The target is a phage-associated protein from Lacticaseibacillus, and the sequence shown may be only one of its domains. The binder is an antibody Fv. The chemical problem is a mixed surface. A greasy strand (Ile15, Phe16, Leu17, Ile18) runs through the middle of the site, with charged groups on its flanks: acidic Glu22, Asp40, Asp45 and Asp46, and basic Arg19 and Lys42. Beyond them lies a stretch from Leu95 to Phe101 that offers both greasy side chains and exposed backbone. A binder has to cover the grease without leaving the charges unanswered.

Target sequence: MTMDRQYAVKAHTNIFLIRGREYEVTAPAKFDRITGELVDDKKLDDAAVELANEKYRQDMDIISPEEIKKYRANTNLSQRDLASLMGWCPTTLALYEKGAFPSEANNKALKALIIDRQIWRDIYKASRNVRMPQA

Starting binder: VH: EVQLEESGPELVKPGASVKISCKASGYNFMNQVFNWLRQKPGQGLEWIGWVQGDEPYYNEKFKDKATLTADTSSSIVYMHLSSLTSDDNAVYFCTRLSPRKGLLYWGEGTLLTVSS VL: DILMTQTPLSLPVSLGDQASISCRSSQSLVASNGQSLLEWYLQKPGQSPTLLIYKASNRKSGVPDRFSGSGSGTDFTLKISRVEAEDLGVYYCFQYRGRSYTFGAGTKLEVK

In silico complex, binder last:
Amino acid sequence: MTMDRQYAVKAHTNIFLIRGREYEVTAPAKFDRITGELVDDKKLDDAAVELANEKYRQDMDIISPEEIKKYRANTNLSQRDLASLMGWCPTTLALYEKGAFPSEANNKALKALIIDRQIWRDIYKASRNVRMPQA
Amino acid sequence: EVQLEESGPELVKPGASVKISCKASGYNFMNQVFNWLRQKPGQGLEWIGWVQGDEPYYNEKFKDKATLTADTSSSIVYMHLSSLTSDDNAVYFCTRLSPRKGLLYWGEGTLLTVSS
Amino acid sequence: DILMTQTPLSLPVSLGDQASISCRSSQSLVASNGQSLLEWYLQKPGQSPTLLIYKASNRKSGVPDRFSGSGSGTDFTLKISRVEAEDLGVYYCFQYRGRSYTFGAGTKLEVK
């Protein structure tokens, strides 16, 4: 196929700048087979940026989308349920799970909620549809 | 290919406000860094600030003049300019910084004319 | 904030001359992989700027080889070996190493 013969995908190491900080990421990147030049590719470049975002989250102690999703799975809460519990707009939590960085206040609230087993038990109790877990 | 479509020219009176838009297509909007730049007639390029996702960061010079926002669901970046004077006459560019090479992709520019 | 000082501000030339434009940053533009995060743009009248050189010395595809970029760290130079009429306009250096981004003031390349 002409498209496959024009381009190659291989591992490539980039430095990404996330809010002025450097993050080294190795991920698949697209190259022109003839010139050897790096070529823009929406899917591969977005995936590489997401890896850099995760390094930034770890560096700045920002809750990850995976941590939020895991908490909701463990507590059997929808995105709407958790947003309502936190007093946020319904879409706020959905944006965080898509990779948006929470505000400092919202980040601290989520981290405190996830660590505090008593808050988790209170959510369970208020739901009226689940057994009380032993924490 | 990434494309940036800026709103059309604006003619406004002193003291008014204006909101200029830049619609982006291509990459995941949340992963992009969008910039707003100013160029007064016969003068150089000035960086106003960037937006990444819904978070802005400003050149201190423009902190009280410009407000940068985004509508992530529609992939539009906005710049609100307040308390306009003839000193704000300029072309305003929207740009995107490419993630791997660091290249700026440029909109066509929005001409703002503040007439007395 | 990183300041960019571009010299000269005006560069009158005869067509066919060599031109040299300097850009100096107040802080190093070198990323941890050794690359300098500096670019050169040309703006022709009535147009958006167009990229010539990225990461200090790499010509963008389609840019004539009479354009060359050099330098690293804080001192950068753009050279045009034989100026043609299509090269006239304003040249800008641009840095994105910092959290704030900065353009140089520009160098107007014009016929004497």

Binder residues carry the prefix H: (heavy chain) or L: (light chain) and are numbered sequentially along each chain; residues without a prefix belong to the target. Every structure and every binding outcome here is computed, not measured. Each trial is compared with the reference, the best design so far, which at first is the starting binder.

Trial 1 makes two replacements, H:Met30→Leu in CDR-H1 and H:Arg100→Lys in CDR-H3. In the reference, H:Met30 rests against target Ala100. H:Arg100 is far busier: it forms a salt bridge with Asp45, hydrogen-bonds to Asn14 and to the backbone of Pro28 and Leu44, and lies against Phe16, Ala29 and Leu38. With H:Met30→Leu and H:Arg100→Lys together, the binder is predicted to hold the target less firmly, so the reference stays as it was. H:Lys100 keeps the salt bridge with Asp45 and the contact with Leu38, but its hydrogen bonds and its contact with Phe16 are gone. H:Leu30 touches Lys98 and Ala100. A likely reason is that lysine keeps arginine's charge but has less capacity for hydrogen bonding, though the pairing prevents a firm assignment.

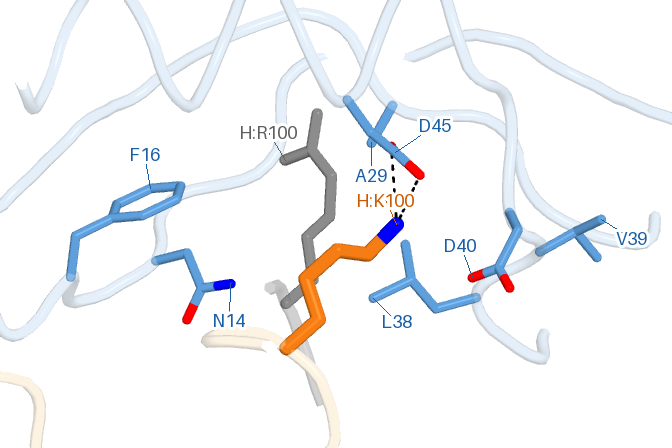
Close-up of H:Arg100→Lys, with the old side chain in gray, the new one in orange and target residues Asn14, Phe16, Ala29, Leu38, Val39, Asp40 and Asp45 in blue. Each close-up shows one of several predicted models, with close polar atoms joined by dashes; the text follows the consensus of the predictions, so the two can differ.

Trial 2 returns to the same CDR-H3 position with H:Arg100→Tyr alone. The arginine being replaced has the salt bridge and hydrogen bonds just described. If this binder is edited by H:Arg100→Tyr, it is expected to bind the target more strongly, and the tyrosine form becomes the new reference. H:Tyr100 gives up the salt bridge and lies against target His12, Asn14, Phe16, Leu38 and Asp45. Nearby, H:Asn31 lets go of Val49 and Asn53 and hydrogen-bonds instead to the backbone of Gly99 and Phe101. The probable reason is that a large aromatic side chain with a polar end suits a patch that is itself part greasy, part polar.

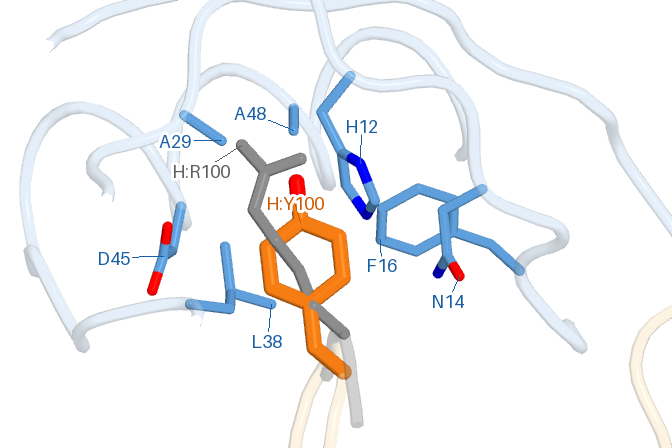
Close-up of H:Arg100→Tyr with target residues His12, Asn14, Phe16, Ala29, Leu38, Asp45 and Ala48.

Trial 3 tests H:Met30→Ile in CDR-H1. In the new reference, H:Met30 sits against target Leu95 and Ala100. Against the target, the H:Met30→Ile form is predicted to perform on a par with the reference, and it is not carried forward. H:Ile30 still meets Ala100 but trades Leu95 for Lys98. One greasy side chain has replaced another of similar size, which probably explains why so little changes.

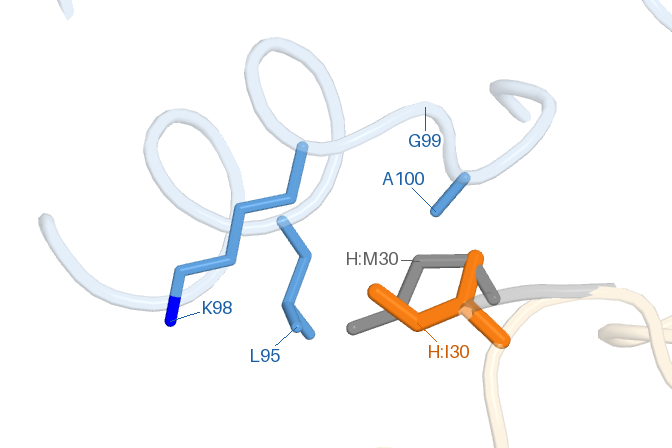
Close-up of H:Met30→Ile with target residues Leu95, Lys98, Gly99 and Ala100.

Trial 4 makes the replacement H:Tyr100→Leu. The tyrosine spans target His12, Asn14, Phe16, Leu38 and Asp45. Under H:Tyr100→Leu, interaction with the target is predicted to be strongly disfavoured, and the reference keeps its tyrosine. H:Leu100 still covers Phe16, Leu38 and Asp45, and its backbone hydrogen-bonds to Asn14, but the contact with His12 is gone. H:Tyr105 even picks up a hydrogen bond to Asp40. Greasy contact alone is apparently not enough here; leucine lacks both the aromatic ring and the polar group.

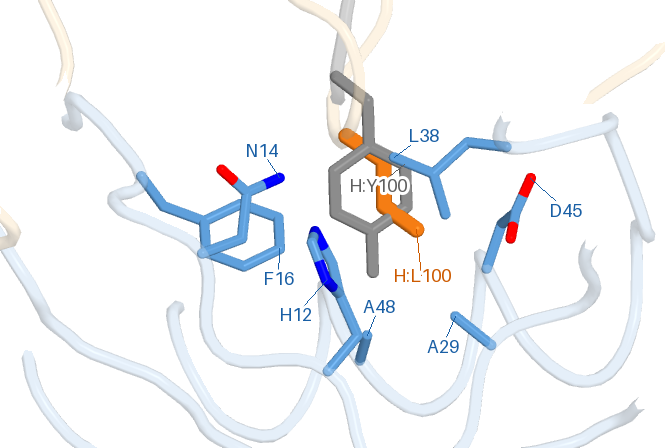
Close-up of H:Tyr100→Leu with target residues His12, Asn14, Phe16, Ala29, Leu38, Asp45 and Ala48.

Trial 5 combines H:Asn31→Val in CDR-H1 with H:Pro99→Ile in CDR-H3. H:Asn31 hydrogen-bonds to the backbone of target Gly99 and Phe101 and rests on Phe101. H:Pro99 touches Val49, and its backbone hydrogen-bonds to Asn14. The double variant is predicted to show weaker binding than the reference, which is therefore unchanged. H:Val31 now touches Val49 and Gly99, while H:Ile99 keeps its backbone bond and adds contacts with Phe16 and Asp45. Farther off, H:Trp50 and H:Gln52 lose their hold on Arg19. Valine's side chain cannot hydrogen-bond, which may be part of the cost, but the two replacements are not separated.

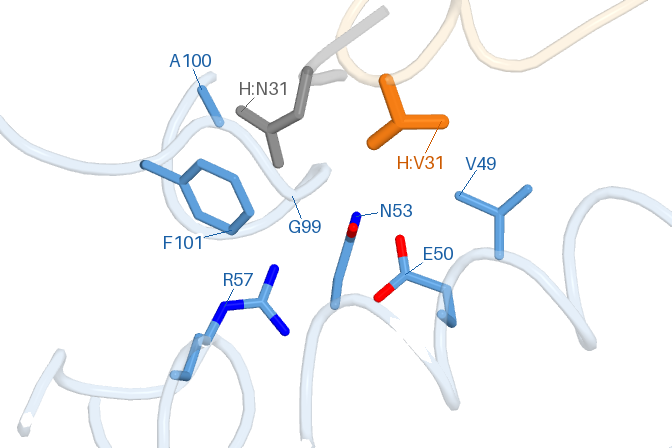
Close-up of H:Asn31→Val with target residues Val49, Glu50, Asn53, Arg57, Gly99, Ala100 and Phe101.

Trial 6 pairs H:Met30→Leu with H:Lys101→Thr, the latter in CDR-H3. H:Met30 lies on target Leu95 and Ala100; H:Lys101 forms a salt bridge with Asp40 and hydrogen-bonds to the backbone of Leu38. Predicted binding affinity following this pair turns out lower, and neither replacement is kept. H:Leu30 now touches only Lys98, and H:Thr101 makes no lasting contact with the target. Threonine is short and uncharged, so it cannot replace the salt bridge to Asp40; that is a plausible cause, though H:Leu30 came along with it.

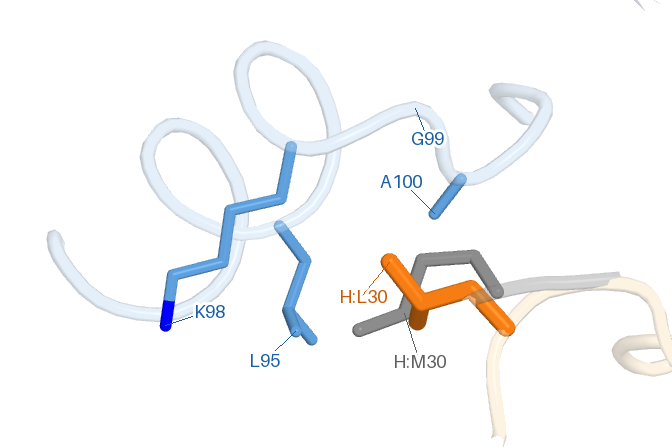
Close-up of H:Met30→Leu with target residues Leu95, Lys98, Gly99 and Ala100.

Trial 7 moves to the light chain with L:Asn33→Asp in CDR-L1, where the asparagine rests on target Ile15. With L:Asn33→Asp, the binder is predicted to hold the target less firmly, and the reference stands. L:Asp33 still rests on Ile15, so the local contact survives. Elsewhere, H:Thr72 leaves Leu95 and L:Arg99 leaves Gly20. The replacement puts a negative charge on a side of the interface where the target already shows acidic Glu22, a likely source of repulsion.

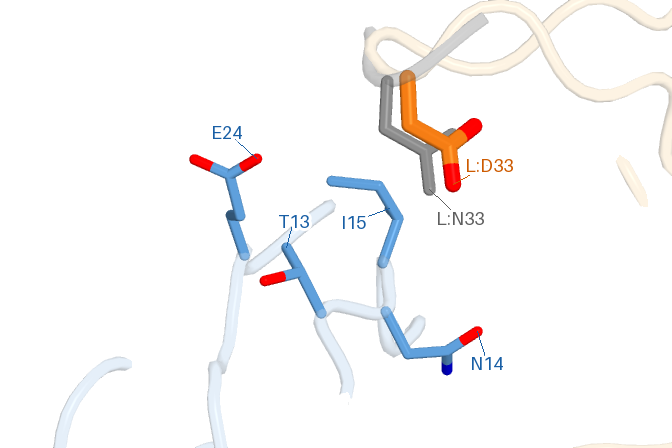
Close-up of L:Asn33→Asp with target residues Thr13, Asn14, Ile15 and Glu24.

Trial 8 joins H:Leu104→Met in CDR-H3 to L:Ser32→Asn in CDR-L1. H:Leu104 only grazes target Asp40, whereas L:Ser32 hydrogen-bonds to Glu22 through both its backbone and its side chain. If this binder is edited by both replacements, it is expected to bind the target much less strongly; the reference is retained. L:Asn32 keeps both hydrogen bonds and adds contact with Glu22, and H:Met104 touches nothing steadily. H:Tyr27 gains contacts with Asp45 and Asp46, while H:Asn31 loses its hold on Gly99 and Phe101. These contacts do not account for so large a predicted drop, and neither replacement can be singled out.

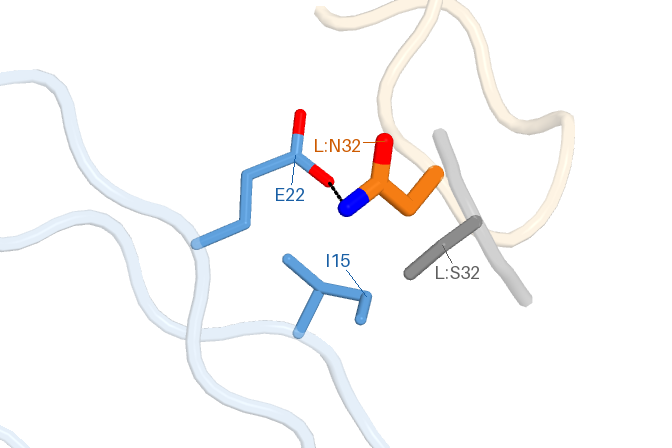
Close-up of L:Ser32→Asn with target residues Ile15 and Glu22.

Trial 9 sets H:Leu104→Asp beside L:Arg99→His in CDR-L3. H:Leu104 again just grazes target Asp40, and L:Arg99 lies against Gly20. Against the target, the double variant is predicted to perform on a par with the reference, which is kept. H:Asp104 brings a like charge close to Asp40, and L:His99 has no steady contact. H:Asn31 leaves Gly99 and Phe101 but finds Asp46 and Val49 instead. Losses and gains may offset each other, though the contacts cannot prove it.

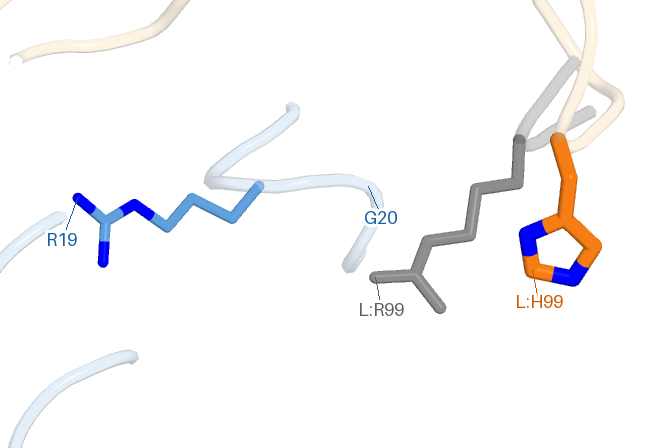
Close-up of L:Arg99→His with target residues Arg19 and Gly20.

Trial 10 replaces the CDR-H3 tyrosine again, this time by H:Tyr100→Asn. The old side chain covers target His12, Asn14, Phe16, Leu38 and Asp45. Under H:Tyr100→Asn, interaction with the target is predicted to be disfavoured, and tyrosine remains in the reference. H:Asn100 hydrogen-bonds to Asn14 but otherwise touches only Leu38. H:Pro99 moves onto Phe16, and H:Lys101 exchanges its salt bridge with Asp40 for one with Glu37. A small polar side chain probably leaves too much of the greasy patch uncovered.

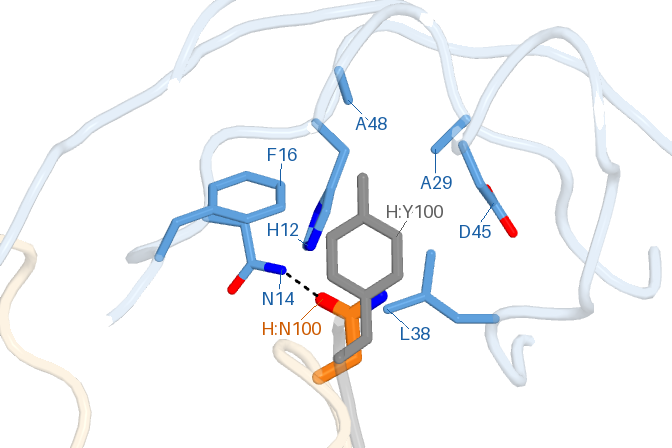
Close-up of H:Tyr100→Asn with target residues His12, Asn14, Phe16, Ala29, Leu38, Asp45 and Ala48.

Trial 11 tries L:Ser61→Thr in CDR-L2, at a residue that merely skims target Glu37. The L:Ser61→Thr variant is predicted to show binding on par with the reference, which does not change. L:Thr61 skims Glu37 in the same way, and H:Tyr105 gains a hydrogen bond to Asp40. Serine and threonine are chemically close, and the position sits at the margin, so a small effect is unsurprising.

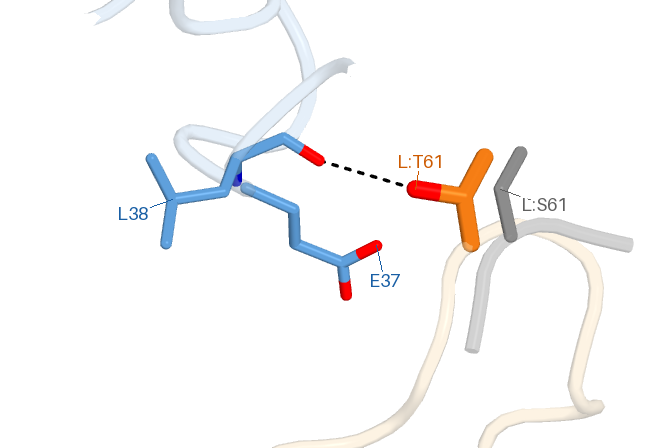
Close-up of L:Ser61→Thr with target residues Glu37 and Leu38.

Trial 12 examines H:Met30→Leu by itself. The methionine touches target Leu95 and Ala100. Predicted binding affinity following this replacement turns out about unchanged, and methionine stays in the reference. H:Leu30 shifts to Lys98 and Gly99, again one greasy side chain for another. The result also sheds light on trial 6: since H:Leu30 alone is predicted to cost little, the loss there more likely came from removing H:Lys101.

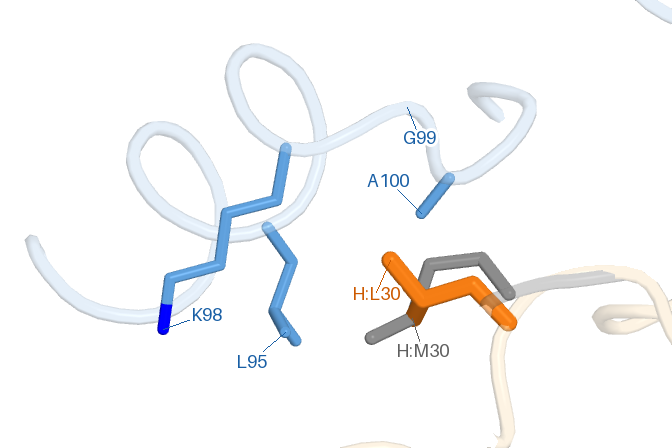
Close-up of H:Met30→Leu with target residues Leu95, Lys98, Gly99 and Ala100.

Trial 13 makes the replacement H:Gly26→Gln in CDR-H1. The glycine lies at the edge of the interface, just brushing target Lys42. With H:Gly26→Gln, the binder is predicted to hold the target less firmly, and glycine is kept. H:Gln26 also does no more than brush Lys42. Meanwhile H:Asn31 loses its hydrogen bond to the backbone of Phe101, and H:Thr72 loses Leu95, although H:Pro99 gains Asp45. The bulkier side chain may disturb its neighbours without earning a contact of its own.

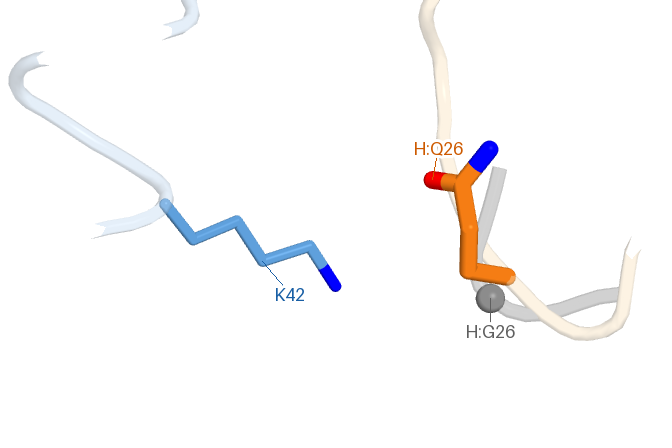
Close-up of H:Gly26→Gln with target residue Lys42.

Trial 14 combines L:Lys60→Leu in CDR-L2 with L:Tyr101→Trp in CDR-L3. Neither original residue has a steady contact with the target. If this binder is edited by both replacements, it is expected to bind the target more strongly, and the pair enters the reference. L:Leu60 remains out of contact, and L:Trp101 only skims Leu17. H:Tyr27 gains Asp46 and H:Pro99 gains Asp45, but H:Pro99 loses its backbone hydrogen bond to Asn14 and L:Ser32 loses a hydrogen bond to Glu22. The contacts explain little of the predicted improvement, and the credit cannot be divided.

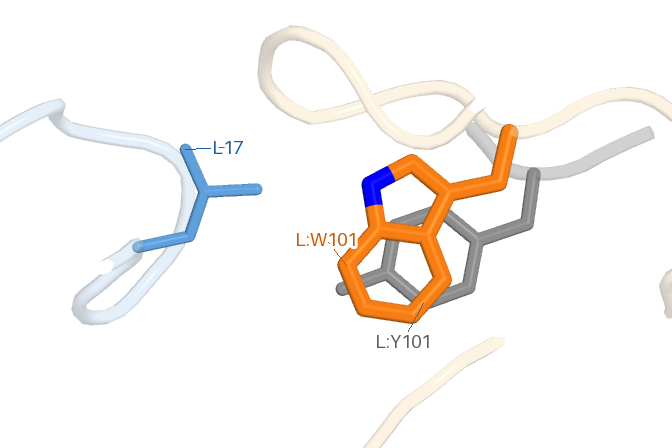
Close-up of L:Tyr101→Trp with target residue Leu17.

The overall best is thus the starting binder with H:Arg100→Tyr, L:Lys60→Leu and L:Tyr101→Trp, and it is predicted to bind better than the start.

Final binder: VH: EVQLEESGPELVKPGASVKISCKASGYNFMNQVFNWLRQKPGQGLEWIGWVQGDEPYYNEKFKDKATLTADTSSSIVYMHLSSLTSDDNAVYFCTRLSPYKGLLYWGEGTLLTVSS VL: DILMTQTPLSLPVSLGDQASISCRSSQSLVASNGQSLLEWYLQKPGQSPTLLIYKASNRLSGVPDRFSGSGSGTDFTLKISRVEAEDLGVYYCFQYRGRSWTFGAGTKLEVK

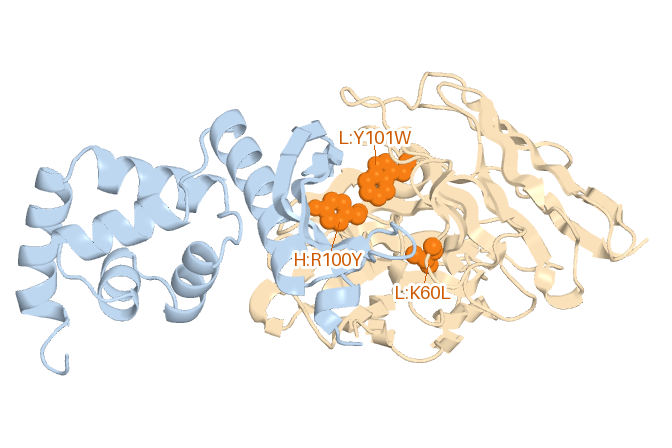
The whole final complex, with the target in pale blue, the binder in pale orange and the side chains that differ from the start shown as orange spheres.

What does this target want from a binder? The predictions favor, above all, tyrosine at H:100, where a broad aromatic side chain with a polar group meets His12, Asn14, Phe16, Leu38 and Asp45. Leucine and asparagine are both predicted to do worse there, as is the original arginine; lysine also did poorly in the predictions, though only alongside a second replacement. Next door, H:101 seems to need a positive charge for Asp40, though its one replacement was tried only in a pair. H:30 needs something greasy, and methionine, leucine and isoleucine are predicted to serve about equally well. At H:31, a side chain able to hydrogen-bond looks useful, but valine was tried there only together with a change at H:99.

In the final model, H:Asp54 and H:Glu55 answer Arg19 with negative charge, supported by H:Trp50 and H:Gln52, and L:Arg97 answers Glu22 with positive charge. None of these was varied, so their value is inferred from contacts alone. The predictions advise against an acidic residue at L:33 and against bulk at H:26. L:61 appears to tolerate a conservative change. The predicted gain from L:60 and L:101 together is a reminder that residues with little direct contact can still matter, for reasons the contacts do not reveal.